# Designing a minibinder for a GldM C-terminal domain protein

How can a small protein grip a surface where greasy side chains lie among charged ones and exposed backbone groups? It has to cover the nonpolar patches while giving the polar groups it buries a partner to replace water. That is the problem posed by the gliding motility-associated protein GldM C-terminal domain-containing protein from Spirosomataceae, whose sequence here may be a single domain.

Target sequence: MNTATYFLSLVLYYLASLTGNPGTSRFQHCAAAFLGSGMIVNEYTPSGKCSVTMKATGDLSVQTVDLGRAGAKAVEPIAFRIAIRDKDTKTLLSFSGEAMKKIAIEKVLARCKKGDAIILLTTDETYALPHNEIQVQ

Starting binder, 64 residues with a helix and three strands: MSFIEVMRRIAEERGGYSETKITEIIYINGKPWVVETYTHEFTLKEGKYVSTNSILRPATPEEQ

Structure prediction before any mutation:
Amino acid sequence: MNTATYFLSLVLYYLASLTGNPGTSRFQHCAAAFLGSGMIVNEYTPSGKCSVTMKATGDLSVQTVDLGRAGAKAVEPIAFRIAIRDKDTKTLLSFSGEAMKKIAIEKVLARCKKGDAIILLTTDETYALPHNEIQVQ
Amino acid sequence: MSFIEVMRRIAEERGGYSETKITEIIYINGKPWVVETYTHEFTLKEGKYVSTNSILRPATPEEQ
């Protein structure tokens, strides 16, 4: 059983057997980064990795996802902000002053160099966005 | 329910969940905000798994 299948099996199994203890209010809803209609992470598991090249194009968004047997399905966009971590100094600088629901990734990449990280940030702690760091390659 | 929440509950049944948080100050429009990055460690029968999440919130007066 590969890692993605294993973790999905655990989620489905646990949901089917849930006995009703409420979880915390934190990280209750799944979210993921999308470029257009495609999820950026290579697999939606704790081991997933996000990367884009300097030549990437399309609309960057953060969307909630429903987990199912066919994997994560996008449901609706949520507001997010962007910070850029410089590869050399490790300084974290905000990209813009306002939250957004989508942005052309070309605009973000214009302020990046290879090795930088694009950090996606939400203010609503009920969303889990575990693949929020996108490596610029 | 997220896979983080499910993984946490499964790991907790074995006493194998831990969570740490680091904070970084970031300035947006000249005002301080905090990036909280949580590191979740899940110790399961099959091994250890690590995931991170980040949240952005305004800085408190004490953090300014």
């Amino acid at each position: 059983m590969n890692t993605a299948t294993y973790f999905l099996s655990l989620v489905l199994y646990y949901l089917a057997s849930l006995t009703g203890n409420p979880g915390t209010s934190r990280f209750q809803h799944c979210a993921a980064a999308f470029l257009g209609s495609g999820m950026i992470v290579n697999e939606y598991t704790p081991s997933g990795k996000c990367s884009v090249t300097m030549k990437a194009t399309g609309d960057l968004s953060v969307q909630t996802v429903d987990l199912g047997r066919a994997g994560a399905k996008a449901v609706e966009p949520i507001a997010f902000r962007i910070a850029i971590r410089d590869k050399d100094t490790k300084t974290l600088l905000s990209f813009s002053g306002e939250a957004m629901k989508k942005i052309a990734i070309e605009k973000v990449l214009a302020r990046c160099k290879k090795g930088d990280a694009i950090i996606l940030l939400t203010t609503d702690e009920t969303y889990a966005l575990p693949h929020n760091e996108i490596q610029v390659q | 329910m997220s896979f983080i929440e499910v993984m946490r509950r499964i790991a907790e049944e074995r006493g194998g969940y831990s969570e740490t948080k680091i904070t970084e100050i970031i300035y947006i429009n000249g005002k301080p905000w905090v990036v909280e990055t949580y590191t979740h460690e899940f110790t399961l029968k099959e091994g250890k798994y690590v995931s991170t999440n980040s949240i952005l919130r305004p800085a408190t007066p004490e953090e300014q």

All structures and outcomes here are computed predictions, and real binding may differ. Each variant is compared with the parent sequence, meaning the best design so far. Changes are always in the binder.

## 1. Phe3 to Met, Val6 to Ile, Val50 to Leu

In the binder's helix, Phe3 rests against target Tyr44, Thr45, Pro46, Pro130 and His131, and Val6 against target Tyr14. Val50, in the third strand, grazes target Pro46. What do other nonpolar residues do here?

Result: Predicted affinity decreases. The binder shifts and both helix positions lose their contacts, although Leu50 gains a backbone hydrogen bond to target Gly48. Losing the aromatic ring may contribute.

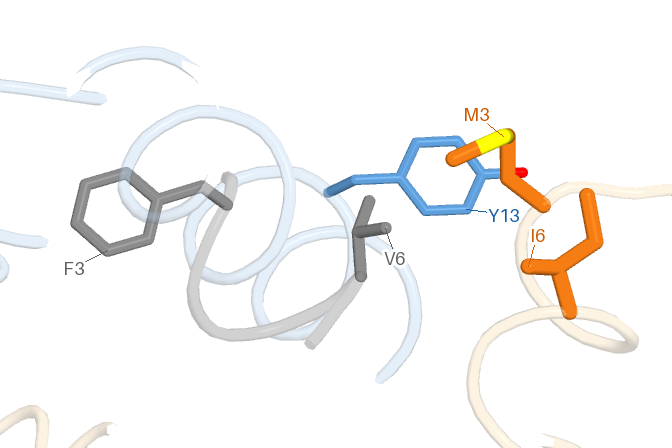
Phe3 to Met and Val6 to Ile near target Tyr13, with the old binder overlaid on the new pose, old side chains gray, new ones orange and target residues blue. Each close-up shows one of several predicted models, with close polar atoms joined by dashes; the text goes by what most predictions agree on, which may be fewer bonds.

## 2. Glu24 to Gln, Asn29 to Pro, Glu46 to Asp

First-strand Glu24 forms a salt bridge with target Arg85. In the loops, Asn29 hydrogen-bonds to the backbone of target Gly97, and Glu46 to target Tyr6. What if all three change?

Result: The variant is computed to be strongly unfavorable. It cannot be placed reliably on the target. The missing charge, the rigid proline or the shorter acid could each be responsible.

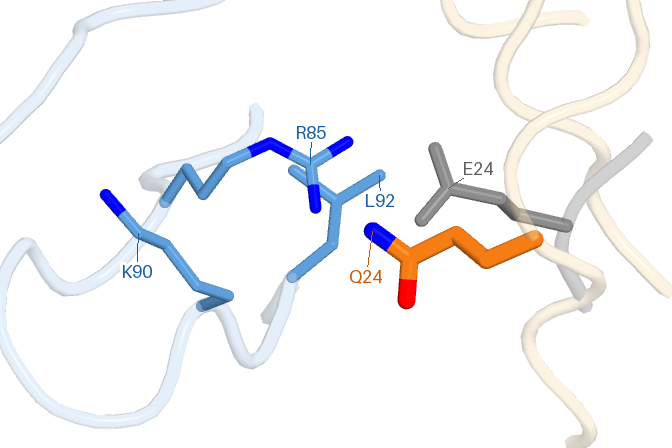
Glu24 to Gln, overlaid on the parent's pose, with target Arg85, Lys90 and Leu92.

## 3. Ser2 to Glu, Glu13 to Gln, Ser54 to Ala

Ser2 hydrogen-bonds to the backbone of target Phe27 and Gln28, helical Glu13 brushes target Tyr14, and third-strand Ser54 hydrogen-bonds to target Asn132. How does this combination fare?

Result: Predicted affinity decreases. Glu2 and Gln13 find no lasting partner, and Ala54 only skims the target, so the lost serine hydrogen bonds are a plausible cause.

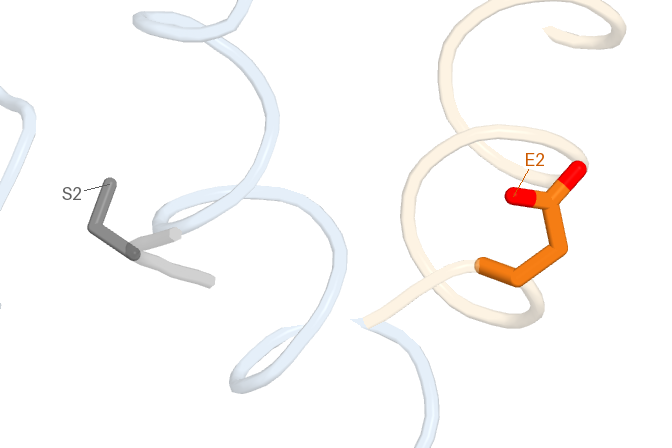
Ser2 to Glu, with the old binder overlaid on the new pose.

## 4. Arg14 to Asp

Arg14 sits in a binder loop with no stable target contact. What does reversing its charge do?

Result: Predicted affinity decreases sharply. No dependable binding arrangement emerges, which the contacts do not explain.

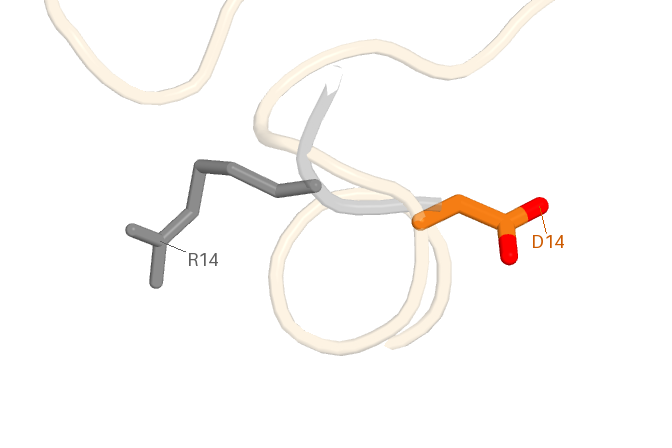
Arg14 to Asp, overlaid on the parent's pose.

## 5. Asn53 to Thr

Third-strand Asn53 touches target Phe27 and hydrogen-bonds to the backbone of target Leu129. How does threonine compare?

Result: The change is computed to be strongly favorable and enters the parent sequence. Thr53 keeps both interactions and adds packing against target Ala128 and Leu129. Binder Thr52 gains a backbone hydrogen bond with target Asn132, while binder Tyr38 loses its bond to target Arg26. Threonine's branched shape probably steadies the strand and offers a methyl group to this nonpolar patch.

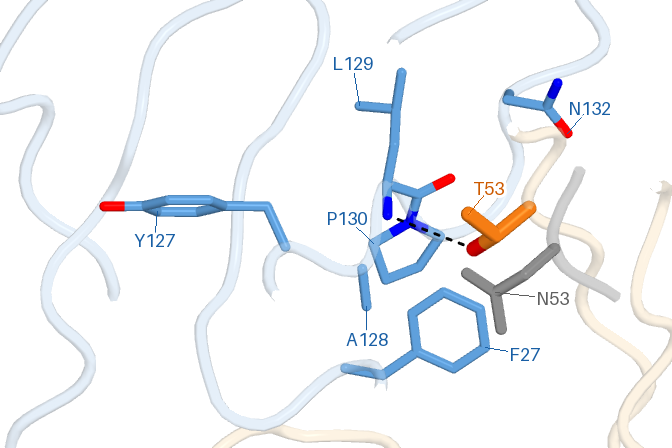
Asn53 to Thr among target Phe27, Ala128, Leu129 and Asn132.

## 6. Ile28 to Gln

Ile28, in the first strand, lies against target Gly97. What happens with a polar side chain?

Result: Predicted affinity decreases greatly. Gln28 hydrogen-bonds to target Arg81, Ser94 and the Ser96 backbone, but binder Thr52 and Thr53 lose their recently gained contacts. The new bonds may not repay that loss and the cost of shedding water.

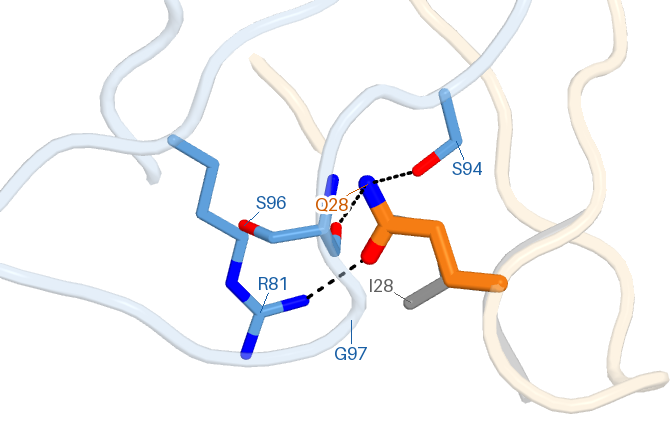
Ile28 to Gln with target Arg81, Ser94, Ser96 and Gly97.

## 7. Arg8 to Phe, Val35 to Ala, Thr52 to Val

Helical Arg8 has no regular target partner, while second-strand Val35 meets target Leu92 and Leu121. Thr52 pairs with the backbone of target His131 and Asn132 and makes a further hydrogen bond to Asn132. What follows from replacing them?

Result: The combination is computed to be very unfavorable. Its position on the target becomes uncertain, perhaps because alanine covers less of the leucines and valine lacks threonine's hydroxyl.

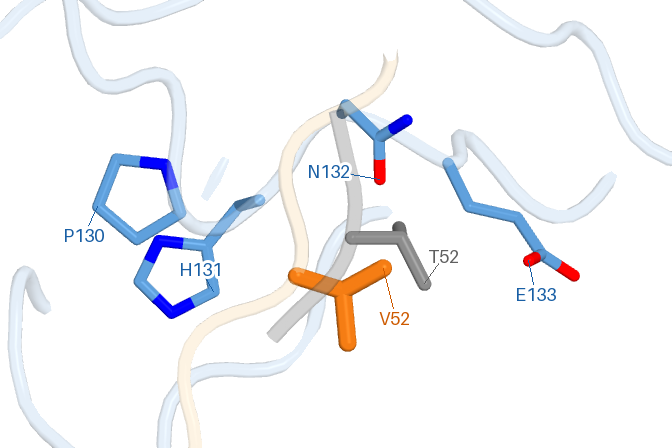
Thr52 to Val beside target Pro130, His131, Asn132 and Glu133.

## 8. Glu13 to Val, Ile26 to Val, Ile28 to Asn

Glu13 now makes no lasting contact, while first-strand Ile26 and Ile28 touch target Leu92 and Gly97, respectively. What effect do these changes have?

Result: There is a large decrease in predicted affinity. Val26 still reaches Leu92 and Asn28 bonds to the Gly97 backbone, but binder Thr52 loses its backbone bond to target Asn132. As in variant 6, an amide at position 28 may be to blame, though here it is not isolated.

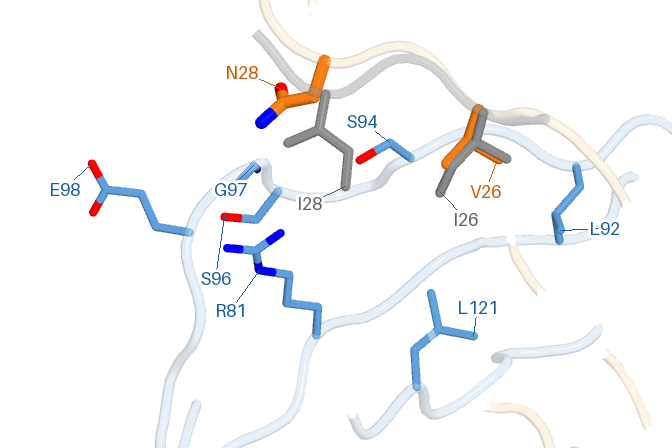
Ile28 to Asn and Ile26 to Val near target Arg81, Leu92, Ser94 and Gly97.

## 9. Val6 to Arg

In this parent, helical Val6 has no consistent target contact. What does a long, positive side chain do?

Result: Predicted affinity is essentially unchanged, and the parent stays. Arg6 finds no partner. The binder shifts, gaining helix contacts with target Tyr13 and Tyr14 while losing others at binder Ser2 and Val35, in what may be an even trade.

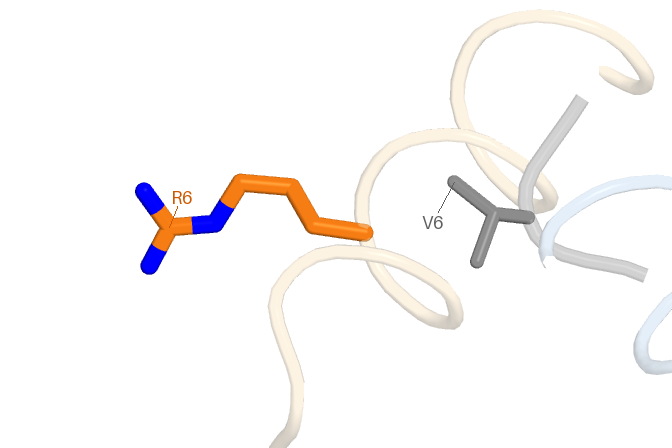
Val6 to Arg, with the old binder overlaid on the new pose.

## 10. Phe3 to Tyr, Val35 to Met, Thr52 to Leu

Phe3 touches target Tyr44, Val35 meets target Leu92 and Leu121, and Thr52 bonds to target His131 and Asn132. How do larger residues fare?

Result: They are computed to be strongly unfavorable. In a shifted pose, Tyr3 touches more of the target and Met35 keeps both leucines, but Leu52 loses the hydrogen bonds and binder Thr53 loses packing. Disruption of the third strand is a likely reason.

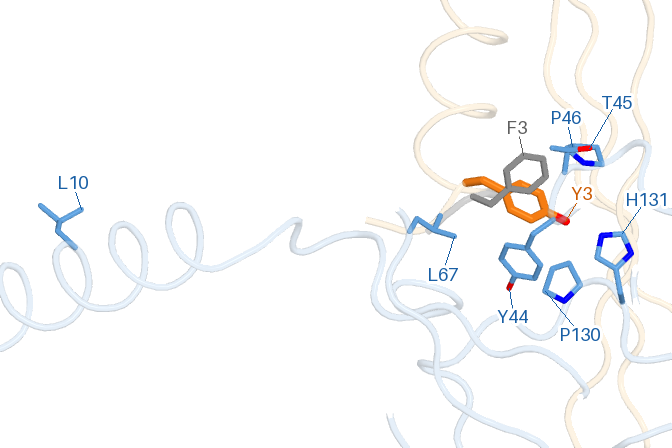
Phe3 to Tyr near target Tyr44, Thr45, Pro46 and Pro130.

## 11. Glu19 to Gln

First-strand Glu19 forms a salt bridge with target Arg26. What if it keeps its shape but becomes neutral?

Result: Predicted affinity decreases steeply. Gln19 holds no contact, and binder Thr52 loses its backbone bond to target Asn132. Binder Tyr38 regains its hydrogen bond to Arg26, apparently a poor substitute for the charge pair.

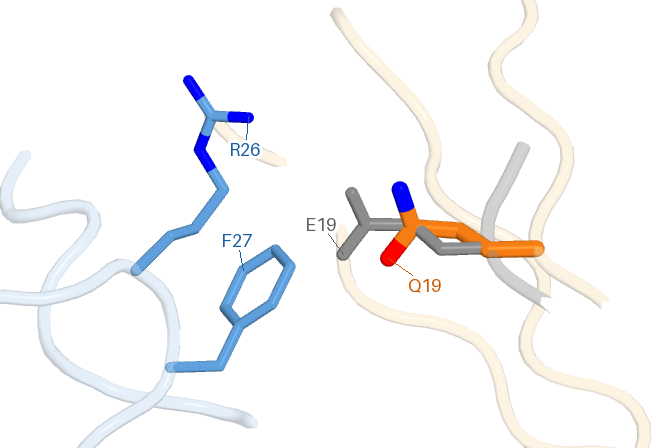
Glu19 to Gln with target Arg26 and Phe27.

## 12. Tyr38 to Phe

Second-strand Tyr38 leans on target Arg26 and Phe27. What does removing its hydroxyl do?

Result: The change is computed to be unfavorable. Phe38 touches the same residues, so the contacts leave the reason open.

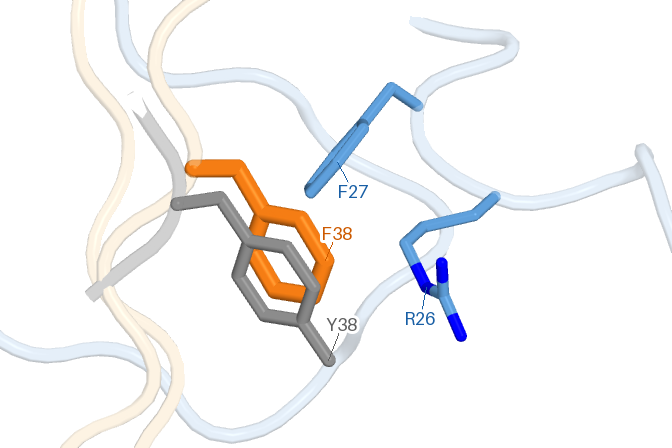
Tyr38 to Phe beside target Arg26 and Phe27.

## 13. Leu56 to Met

Third-strand Leu56 sits against target Arg81 and Leu121 and pairs with the backbone of target Thr122. How does an unbranched side chain compare?

Result: Predicted affinity decreases greatly. The binder has no reliable placement, possibly because flexible methionine fits this spot less snugly than leucine.

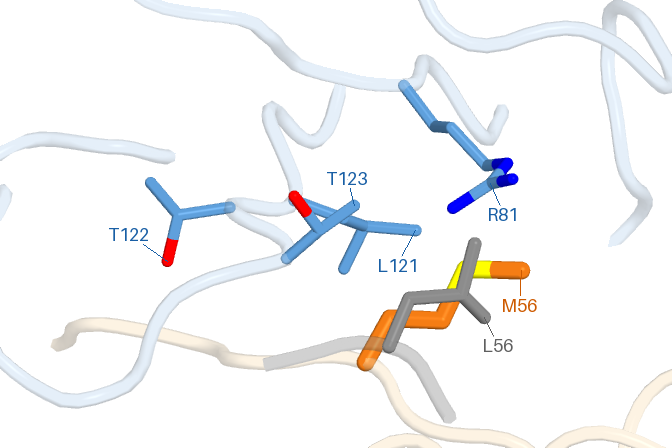
Leu56 to Met with target Arg81, Leu121, Thr122 and Thr123.

## 14. Val6 to Arg, Ile10 to Met, Thr43 to Ile

Helical Ile10 grazes target Leu10, while Val6 and second-strand Thr43 lack stable target contacts. What comes of changing them together?

Result: Predicted affinity increases, and all three changes join the parent sequence. The binder shifts and its Glu46 meets target Pro46. None of the new residues holds a contact, so the cause is unclear, although Arg6 alone makes no difference in variant 9.

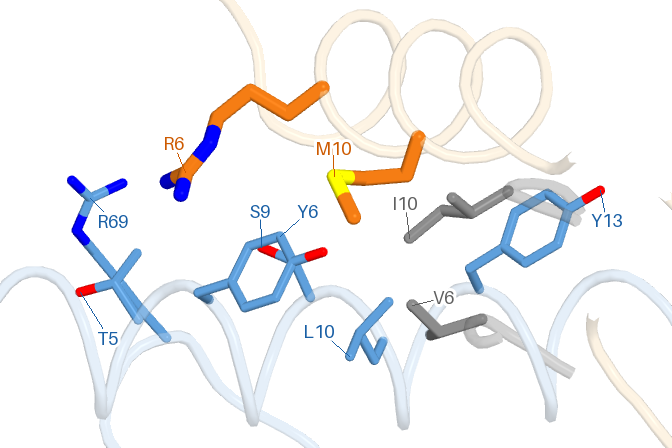
Val6 to Arg and Ile10 to Met near target Tyr6, Leu10, Tyr13 and Arg69, with the old binder overlaid on the new pose.

## 15. Arg8 to Lys, Arg14 to Asp, Glu46 to Lys

Neither arginine engages the target steadily, while loop residue Glu46 touches target Pro46. What does rearranging these charges do?

Result: The variant is computed to be unfavorable. Lys46 loses that contact, and binder Tyr49 loses packing against target Tyr44 and Thr45 and its bond to target His131. These losses may outweigh new helix contacts around Pro46.

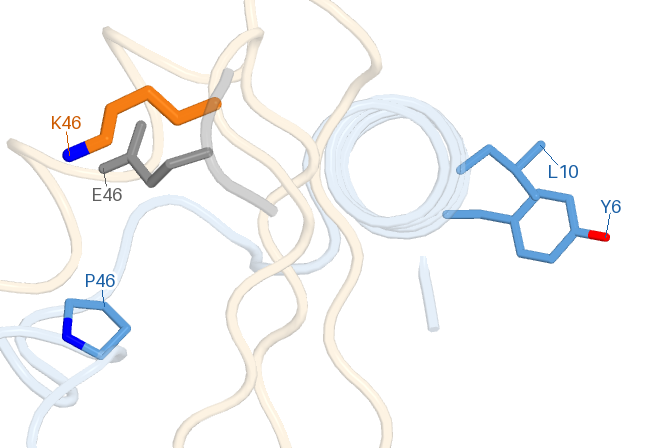
Glu46 to Lys with target Tyr6, Leu10 and Pro46.

## 16. Phe3 to Asn, Arg14 to Trp, Lys48 to Val

Phe3 and Arg14 have no lasting contacts in this parent, and third-strand Lys48 brushes target Pro46. How does this trio fare?

Result: Predicted affinity decreases sharply. The new residues find no partners, the binder moves, and its Glu46 and Tyr49 leave Pro46. Tyr49 again loses its bond to target His131, which may contribute.

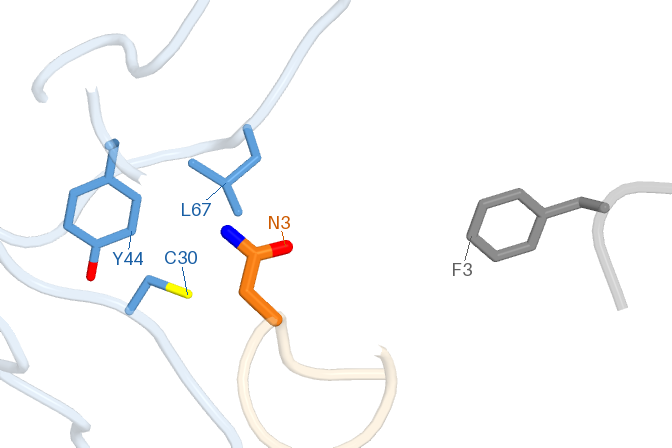
Phe3 to Asn near target Cys30, Tyr44 and Leu67, with the old binder overlaid on the new pose.

## 17. Arg14 to Asp, Ile22 to Thr, Tyr27 to Glu

Arg14 and first-strand Ile22 make no stable target contact, and Tyr27 only skims target Ser94. What does a more acidic surface do?

Result: The combination is computed to be favorable and becomes the parent sequence. The changed residues gain no contacts, while binder Glu24 adds packing against target Leu92 and binder Ser51 loses it against target His131. This hardly explains the gain. Asp14 is strongly unfavorable alone in variant 4, so its effect seems to depend on context.

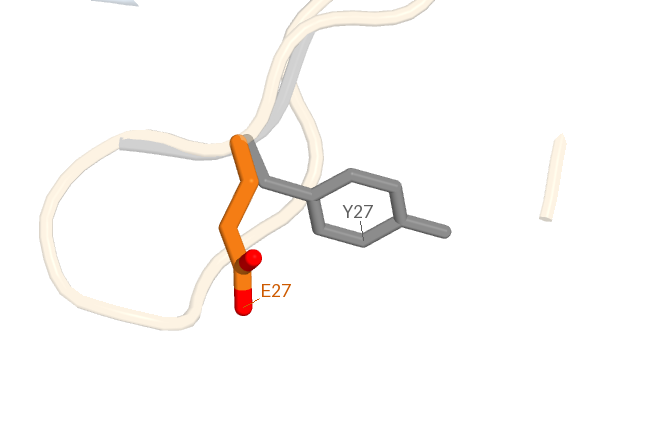
Tyr27 to Glu, with no target residue near enough to show.

## 18. Ile28 to Phe

Ile28 still rests on target Gly97. What happens with an aromatic ring there?

Result: Predicted affinity decreases greatly. Phe28 also reaches target Arg81, Ser94, Ser96 and Leu121, but distant contacts rearrange, with the binder's helix losing target Leu67 and Ala128 while gaining Thr45 and Pro46. Since glutamine also fares poorly, isoleucine's particular shape may help seat the binder.

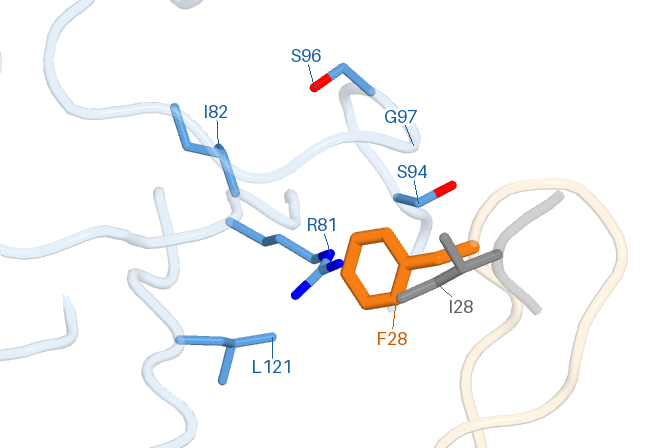
Ile28 to Phe among target Arg81, Ser94, Ser96, Gly97 and Leu121.

## What does this target want from a binder?

The best design is variant 17, with a confidently modelled interface and a far higher predicted affinity than the start. It carries Val6 to Arg, Ile10 to Met, Arg14 to Asp, Ile22 to Thr, Tyr27 to Glu, Thr43 to Ile and Asn53 to Thr.

Final sequence: MSFIERMRRMAEEDGGYSETKTTEIIEINGKPWVVETYTHEFILKEGKYVSTTSILRPATPEEQ

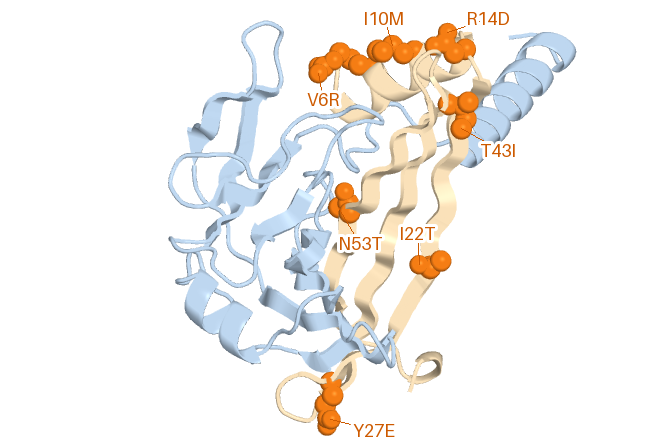
The final complex, with the target pale blue, the binder pale orange and side chains that differ from the start as orange spheres.

The predictions favor a third strand that hydrogen-bonds along target Thr122, Leu129, His131 and Asn132. Threonine at binder position 53 gives the clearest gain, and leucine is preferred to methionine at 56. Thr52, Ser54 and aromatic Tyr49 also appear worth keeping, though no variant isolates them.

Elsewhere, they favor an acid at binder position 19 for target Arg26, and probably another at 24 for target Arg85. Tyrosine suits position 38 and isoleucine position 28, while nonpolar Ile26 and Val35 cover the target's leucines and Phe3 lies against target Tyr44.

They disfavor neutralizing Glu19, placing an amide or a phenyl ring at 28, and loosening the third strand. Extra contacts at one residue can accompany lower predicted affinity, so each change is best judged across the whole interface.